The target is a DNA-binding MarR family transcriptional regulator from Bacillota.

Target sequence: MNSSQAILLSHIYQSIEEHIEINRKYLEKTMALSGPSVTNLLNGLEKSGFITRSSNPDDGRNLRIDLTAKAKQFLSERSDAFSKSEELITQGMSDAEKAMFASLLTRAFENVEKQPPK

Starting minibinder sequence: MSTLLELIVISLKAMNSKNEELRELGNAVLVNLLEAMIKSSKYSDADIDFVFVRVEKPAKKEGIDPDIVDGGEETFKRLARR

Predicted structure:
């Protein structure tokens, strides 16, 4: 699987999780790619066993894309590194402290921004 | 959204500022955050791609230049290959 295929697969996963309808125009916009380029990536993902596609009986331009078990395993393995990092970096922090961490960093940056341009 | 993703987006937003000092500070915070992540776990290019797919939507919502987001991802890959 090449990097472009992995990126597309990750976008498909995120769209399914957010209940976003997937069609070719959506993927073209999201990937900043031409229609033929998106088609080639989708074909490669299907051929490699990461997705299945079915025609939409109401409109042949709409896609019904499903992730295979192979894709779900691949994506699960990719999320492990990030989950371990977040767990370690935020170790010992309450949910309230985690939320405040982002807020305090934002406030620190706002204080720097108030300084006049050099 | 995860705390770690939030911190990445906040740092990228600072790098998008017209304020040079804030851009430099945002970059320093991002690099240190990425280095901590690399020390805490092993990251392949695919792992990094997966992180940055999740960064894209919040970054777009915040008006962050896509080139800055792409630069952050390339920095992550460069640091992880050391």
């Amino acid at each position: 699987m090449n990097s472009s295929q992995a990126i597309l697969l990750s976008h498909i996963y995120q769209s399914i999780e957010e209940h976003i309808e997937i069609n070719r125009k959506y993927l073209e916009k999201t990937m900043a790619l031409s229609g033929p380029s998106v088609t080639n990536l989708l074909n490669g993902l299907e051929k490699s066993g990461f997705i299945t596609r079915s025609s939409n009986p109401d409109d042949g331009r709409n896609l019904r894309i499903d992730l295979t078990a192979k894709a779900k395993q691949f994506l699960s393995e990719r999320s492990d590194a990030f989950s371990k990092s977040e767990e370690l970096i935020t170790q010992g922090m309450s949910d309230a402290e985690k939320a405040m961490f982002a807020s305090l960093l934002t406030r620190a940056f706002e204080n720097v921004e108030k300084q006049p341009p050099k | 959204m995860s705390t770690l993703l939030e911190l990445i987006v906040i740092s990228l937003k600072a790098m998008n500022s017209k304020n040079e000092e804030l851009r430099e500070l945002g970059n320093a915070v991002l690099v240190n955050l990425l280095e901590a992540m690399i020390k805490s776990s092993k990251y392949s290019d695919a792992d990094i791609d997966f992180v940055f797919v999740r960064v894209e939507k919040p970054a777009k919502k915040e008006g962050i230049d896509p080139d800055i987001v792409d630069g952050g991802e390339e920095t992550f890959k460069r640091l992880a290959r050391r």

All structures and binding outcomes here are computer predictions, not measurements.

## Trial 1

The predicted outcome for p.Thr3Asn/p.Leu5Tyr/p.Glu6Asp in the binder's first helix is a wash against the parent sequence (the best design so far, here the starting one). Thr3 makes a backbone hydrogen bond to target Glu86 and rests against Thr90 and Lys98, whereas Asn3 only grazes Glu86. Tyr5 keeps leucine's contact with target Phe82, and the shorter Asp6 no longer reaches Ala102. This end of the helix seems to tolerate some lost contact. None of the replacements is kept.

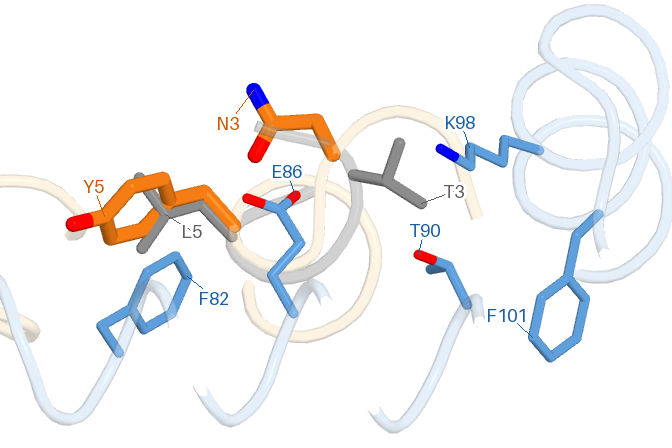
Binder p.Thr3Asn/p.Leu5Tyr near target Phe82, Glu86, Thr90 and Lys98, with old side chains gray, new ones orange and target residues blue. Throughout, dashed lines are the polar contacts of just the one model drawn; the text follows the consensus of the predictions, so the two can differ.

## Trial 2

Here is what p.Glu21Met/p.Ala36Asn/p.Glu56Val is predicted to do: it lowers affinity. In helix 2, Met21 settles against target Val112, which glutamate only brushes, and Asn36 is as marginal to Ile89 as alanine. In helix 3, Val56 loses glutamate's faint contact with target His11 and Thr30. Binder Asn19 gains a hydrogen bond to the Val112 backbone, while Phe50 leaves target Tyr13. These small shifts single out no cause, and the parent sequence stays.

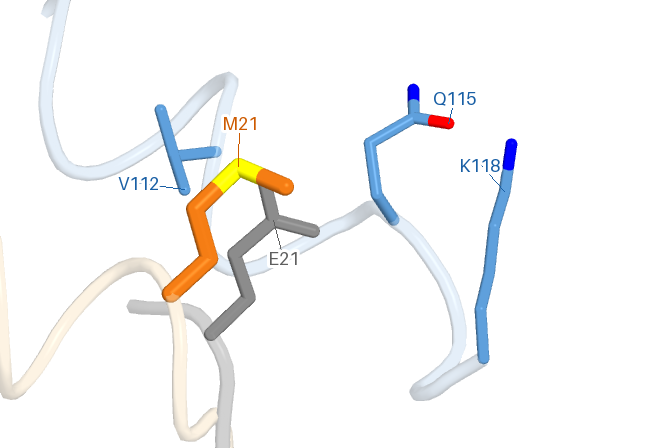
Binder p.Glu21Met with target Val112, Gln115 and Lys118.

## Trial 3

There is reason to expect that p.Glu21Asp makes binding neither stronger nor weaker. Glu21 skims target Val112 and Gln115, and Asp21 skims only Val112. Shortening a side chain at the rim while keeping its charge apparently matters little. The replacement is not adopted here.

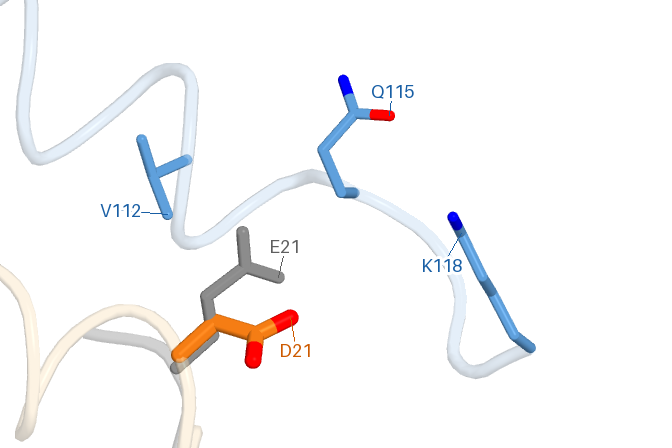
Binder p.Glu21Asp beside target Val112, Gln115 and Lys118.

## Trial 4

With p.Glu73Lys in helix 4, the design is likely a better binder than the parent sequence. Glu73 has no lasting contact with the target, and Lys73 just brushes target Ile7, too little to explain the gain. Reversing the charge might help through longer-range electrostatics or the binder's own fold. Lys73 is carried forward.

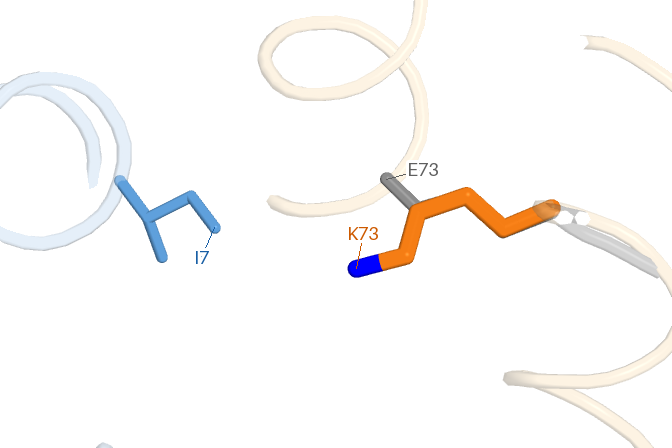
Binder p.Glu73Lys and target Ile7.

## Trial 5

The p.Ala14Ile/p.Val29Ile/p.Val53His variant is predicted to be a far worse binder than the parent sequence. Ile14, in helix 1, still meets target Phe109 as alanine does. Ile29, in helix 2, loses valine's contact with that ring and only grazes Leu105, and binder Ile10 also comes away from Phe109. In helix 3, His53 retains target Ser10 and His11 but gives up Ile7.

Larger side chains thus leave two hydrophobic patches less well covered, perhaps through crowding, though the blame cannot be divided. All three are dropped.

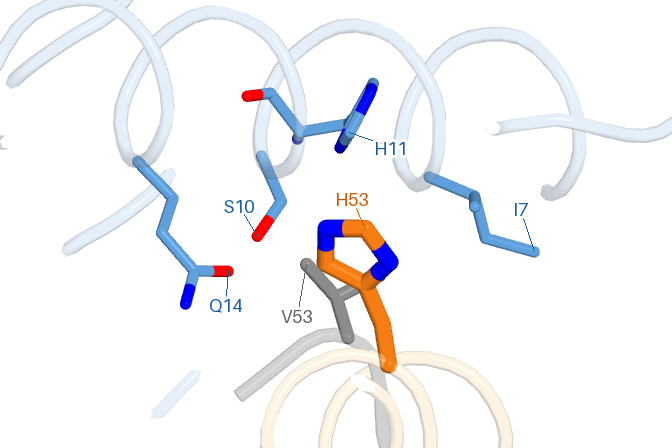
Binder p.Val53His among target Ile7, Ser10, His11 and Gln14.

## Trial 6

The computed outcome for p.Arg54Gln, relative to the parent sequence, is a gain. Arg54, in helix 3, lies against target Phe82, while Gln54 leaves the ring and lightly touches Gln14. The contacts offer no clear explanation, though a shorter, neutral side chain may be easier to fit beside a hydrophobic patch. Gln54 joins the parent sequence.

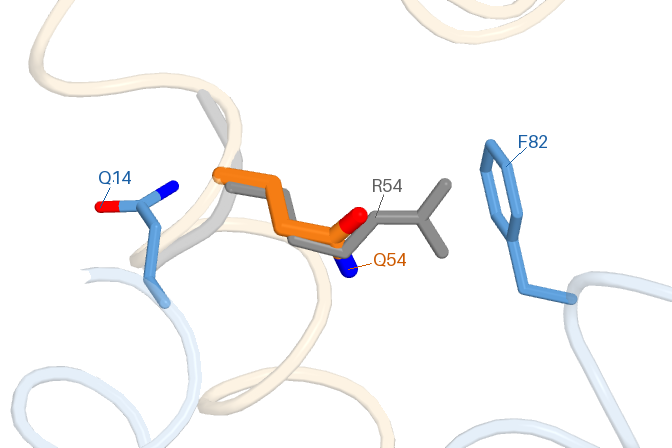
Binder p.Arg54Gln with target Gln14 and Phe82.

## Trial 7

In the model, p.Leu5Tyr/p.Ala46Tyr/p.Val53Asn lowers affinity sharply. Tyr5 again preserves the contact with target Phe82. In helix 3, Tyr46 reaches target Ser3 and Arg78, where alanine only skims Arg78. Asn53 trades valine's close fit against target Ile7, Ser10 and His11 for glancing contacts.

Nearby, binder Asp49 loses target Ile7 and Glu56 loses its hydrogen bond to His11, while farther off Thr3 leaves Thr90. The loosening around position 53 makes asparagine a suspect, but this trial does not isolate it. The parent sequence is unchanged.

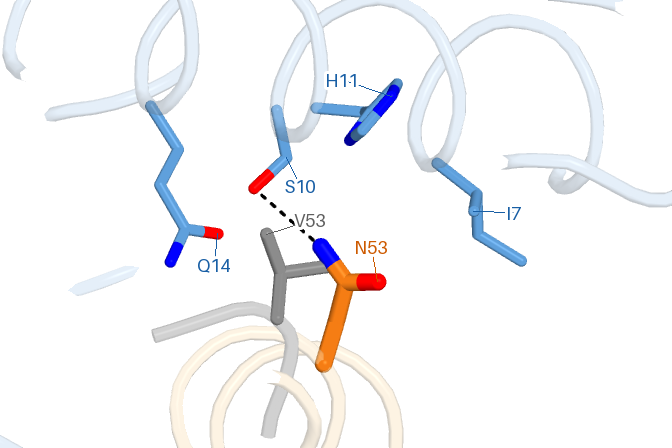
Binder p.Val53Asn facing target Ile7, Ser10, His11 and Gln14.

## Trial 8

There is reason to expect that p.Glu21Asp/p.Tyr43Trp/p.Phe50Trp makes binding stronger. Asp21 forfeits a salt bridge that Glu21 makes with target Lys118 in the current parent sequence. In the loop before helix 3, Trp43 keeps tyrosine's contacts with target Ala81 and Phe82 but not its hydrogen bonds to Ser85 and the Ala81 backbone. Trp50, in helix 3, retains target Arg78 and Ser79, leaves Ser10 and Leu75, and reaches Phe82.

Binder Ala36, Ala46 and Asp47 gain packing with target Ile89, Phe74 and Arg78, respectively, while Thr3 and Ser41 lose Thr90 and Ala81. Better nonpolar coverage around Phe82 may outweigh the lost polar bonds, although no replacement can claim the credit alone. All three go forward.

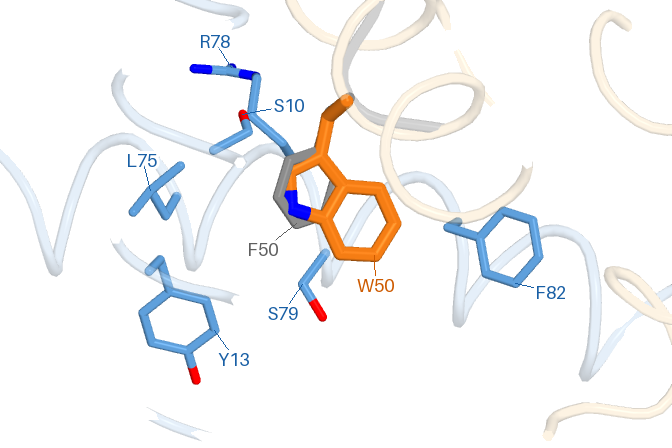
Binder p.Phe50Trp with target Ser10, Leu75, Arg78, Ser79 and Phe82.

## Trial 9

The p.Ser40Ala/p.Ser44Asp/p.Asp47Ala design is likely a better binder than the parent sequence. Ala40, in helix 2, gives up serine's hydrogen bond to target Ser85 but stays against Ser85 and Leu88. The salt bridge to target Arg78 moves from helix 3 to the loop: Asp44 forms it where serine hardly reached, and Ala47 keeps only nonpolar contact with the arginine.

Binder Ser41 regains target Ala81, Asn19 bonds to the Glu113 backbone, and Trp50 leaves Arg78. Binder Lys60 also no longer sits near the like-charged target Lys29. The loop may be a better place for the acid, but the replacements are tested only as a set, and are kept as one.

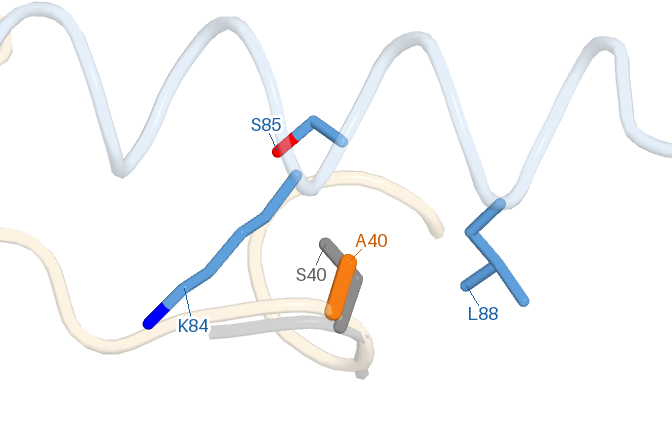
Binder p.Ser40Ala beside target Lys84, Ser85 and Leu88.

## Trial 10

The p.Ala47Gln variant is modelled as a much worse binder than the parent sequence. Glutamine lies against target Arg78 just as alanine does, but neighboring binder Ala46 loses target Phe74. A plausible reading is that the longer, polar side chain keeps this part of helix 3 from seating closely. Ala47 stays.

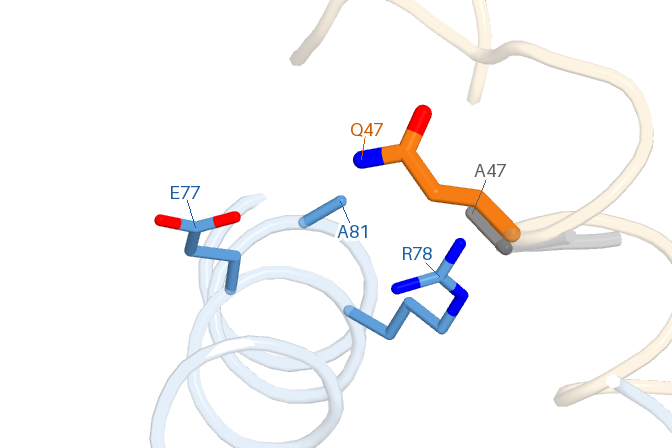
Binder p.Ala47Gln near target Glu77, Arg78 and Ala81.

## Trial 11

Against the parent sequence, the predicted outcome for p.Leu7Trp/p.Ala40Ile/p.Gln54Phe is a loss. Trp7, in helix 1, keeps target Phe101 and exchanges Ala102 for Thr90 and Met93. Ile40 adds target Lys84 and Ile89 to alanine's contacts. Phe54 rests on target Tyr13 and Gln14 but cannot make the hydrogen bond to Gln14 that Gln54 now forms.

Binder Ser2 and Ser41 gain hydrogen bonds, yet Asn19 loses those to the backbone of target Glu113 and Gln115, and Ala36 leaves Ile89. The added bulk may shift the binder enough to disturb distant contacts. None of the three is retained.

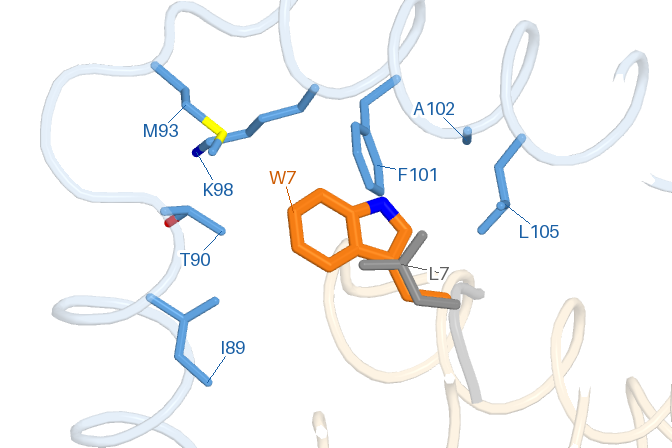
Binder p.Leu7Trp among target Thr90, Met93, Phe101 and Ala102.

## Trial 12

Here is the predicted effect of p.Thr3Trp/p.Leu4Trp/p.Trp50Val: it lowers affinity a great deal. Trp3 extends threonine's contacts to target Thr90 and Phe101 and hydrogen bonds to the Lys98 backbone. Trp4 keeps target Phe82, Glu86 and Ile89 but loses Ser85 and leucine's backbone bond to Glu86. Val50 abandons target Ser79 and Phe82 and merely skims Ser10 and Leu75.

Binder Ser17 and Asn19 also lose hydrogen bonds to target Glu113, as Gln54 does to Gln14. An underfilled site at position 50 and crowding at the start of helix 1 are both possible causes. The parent sequence stands.

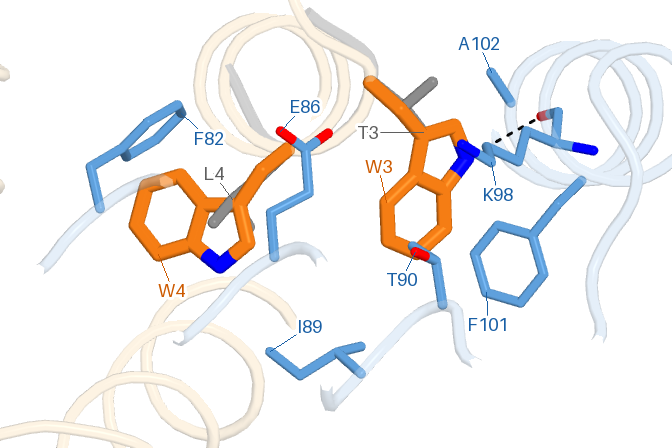
Binder p.Thr3Trp/p.Leu4Trp with target Phe82, Glu86, Ile89, Thr90, Lys98 and Phe101.

## Trial 13

There is reason to expect that p.Asp21Glu/p.Trp43Tyr/p.Ala47Asp, which restores three starting residues, makes binding weaker. Glu21 has no consistent target contact, where aspartate brushes the target's tail. Tyr43 recovers its hydrogen bonds to target Ala81 and Ser85. Asp47 takes back the salt bridge with target Arg78, at the expense of binder Asp44.

Binder Ala46 again loses target Phe74, and Lys60 returns to the vicinity of target Lys29. The two acids appear to compete for one arginine, and the result fits a preference for alanine at 47, though Tyr43 could also contribute. The reversions are discarded.

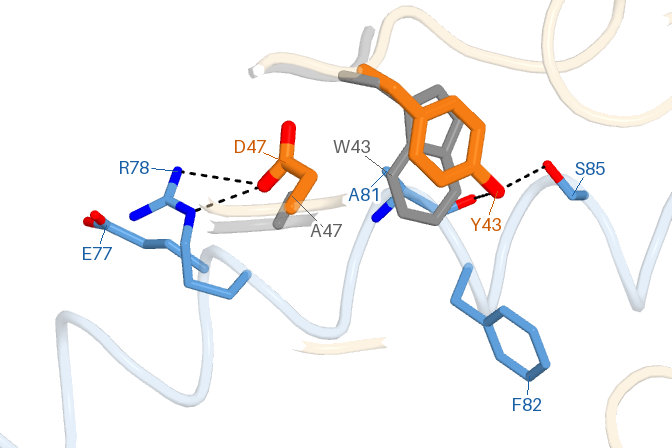
Binder p.Trp43Tyr/p.Ala47Asp with target Arg78, Ala81, Phe82 and Ser85.

## Trial 14

With p.Val53Asn alone, the design is likely a far poorer binder than the parent sequence. Asn53 holds on to target Ile7 but loses valine's contacts with Ser10 and His11. Binder Ala46 leaves target Phe74, Asp49 leaves Ile7, and Glu56 loses its hydrogen bond to His11.

This replacement is enough by itself for a large predicted loss. Together with trials 5 and 7, it suggests that a compact, nonpolar side chain here seats helix 3 against the target's first helix. Val53 remains.

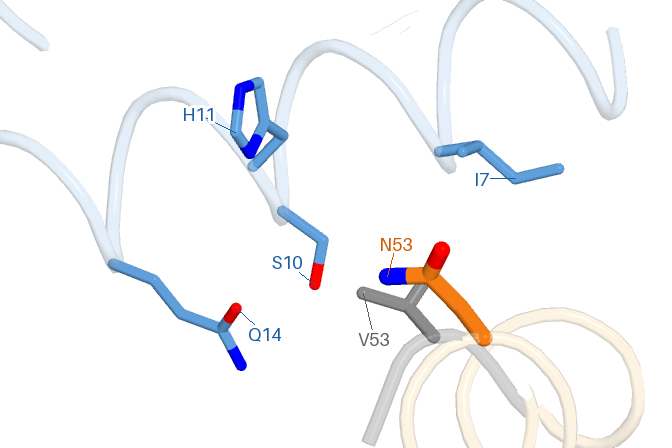
Binder p.Val53Asn against target Ile7, Ser10, His11 and Gln14.

## Trial 15

The p.Trp50Phe variant is predicted to bind about as well as the parent sequence. Tryptophan contacts target Ser79 and Phe82, while phenylalanine lies among Ala6, Ser10, Phe74, Leu75 and Arg78. Binder Ser2 gains a hydrogen bond to target Glu86, and Gln54 loses its bond to Gln14. Either ring seems able to fill this site, which argues against crediting Trp50 alone for trial 8. Tryptophan stays.

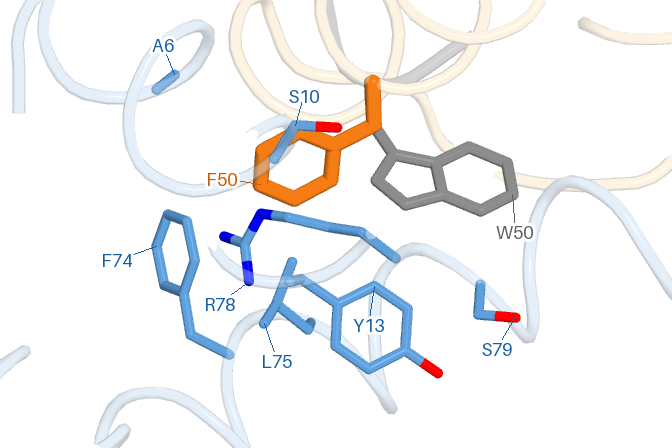
Binder p.Trp50Phe among target Ala6, Ser10, Phe74, Leu75, Arg78 and Ser79.

## Trial 16

The modelled outcome for p.Ala46Phe is a loss relative to the parent sequence. Phe46 keeps alanine's contact with target Phe74 and adds Met1, Ala6 and Arg78, so the contacts do not account for the decline. A ring may simply be too large for a close fit here, which would also agree with the tyrosine variant in trial 7. Ala46 is retained.

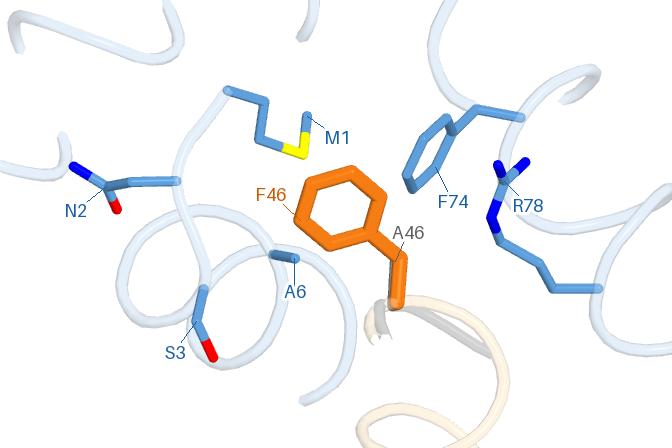
Binder p.Ala46Phe with target Met1, Ala6, Phe74 and Arg78.

## Trial 17

According to the prediction, p.Asn19Leu/p.Val29Pro/p.Asp44Arg lowers affinity drastically. The variant cannot be placed reliably on the target, so only the old contacts offer clues. Leucine lacks the amide with which loop residue Asn19 bonds to the backbone of target Val112, Glu113 and Gln115. Proline could kink helix 2 where Val29 meets target Phe109. Arg44 would put a positive charge where aspartate pairs with target Arg78. Any of these could be responsible, and none is kept.

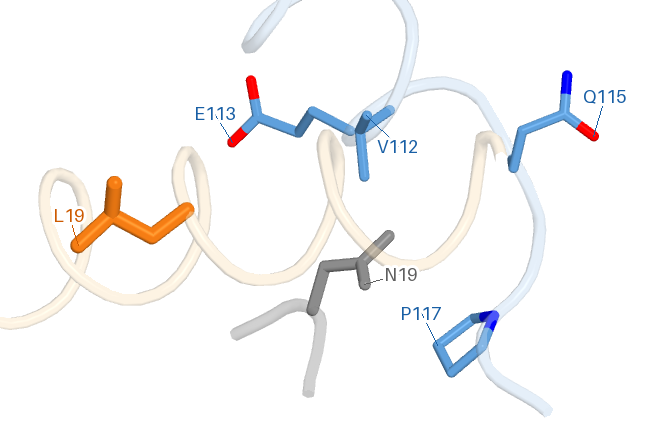
Binder p.Asn19Leu, laid onto the parent sequence's pose, with target Val112, Glu113, Gln115 and Pro117.

## The final design

The best design comes from trial 9 and carries p.Glu21Asp/p.Ser40Ala/p.Tyr43Trp/p.Ser44Asp/p.Asp47Ala/p.Phe50Trp/p.Arg54Gln/p.Glu73Lys. It is predicted to bind far better than the starting design, and its interface is modelled with confidence.

Final sequence: MSTLLELIVISLKAMNSKNEDLRELGNAVLVNLLEAMIKASKWDDAAIDWVFVQVEKPAKKEGIDPDIVDGGKETFKRLARR

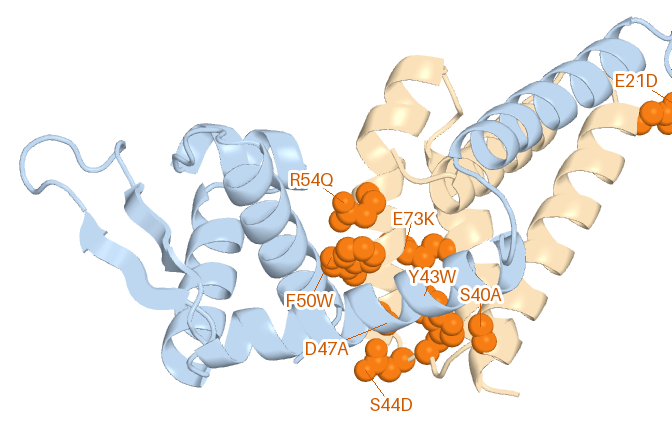
The whole final complex, with the target pale blue, the binder pale orange and side chains that differ from the start as orange spheres.

## What the target favors

The predictions favor nonpolar coverage of two target patches. Binder Leu4, Leu5, Met37, Trp43, Trp50 and Val51 surround target Phe82, with either tryptophan or phenylalanine serving at 50. Binder Leu7, Ile10, Ala14, Leu22, Leu25 and Val29 cover the stretch from target Phe101 to Phe109. Many of these positions are never varied, so their importance is inferred from the structure.

The clearest preferences lie in binder helix 3: valine at 53 against target Ile7, Ser10 and His11, alanine at 46 and 47 by Phe74 and Arg78, and glutamine rather than arginine at 54. Lysine is favored over glutamate at 73, for unclear reasons. At the edges, the best design pairs binder Asp44 with target Arg78, Glu56 with His11, Lys57 with Glu18, and Asn19 with the backbone near Glu113.

The predictions argue against asparagine at 53, glutamine at 47 and a bulky ring at 46. Less certainly, they disfavor valine at 50, proline in helix 2, and a second acid or a positive charge beside target Arg78. Extra contacts from a larger side chain do not by themselves improve predicted binding.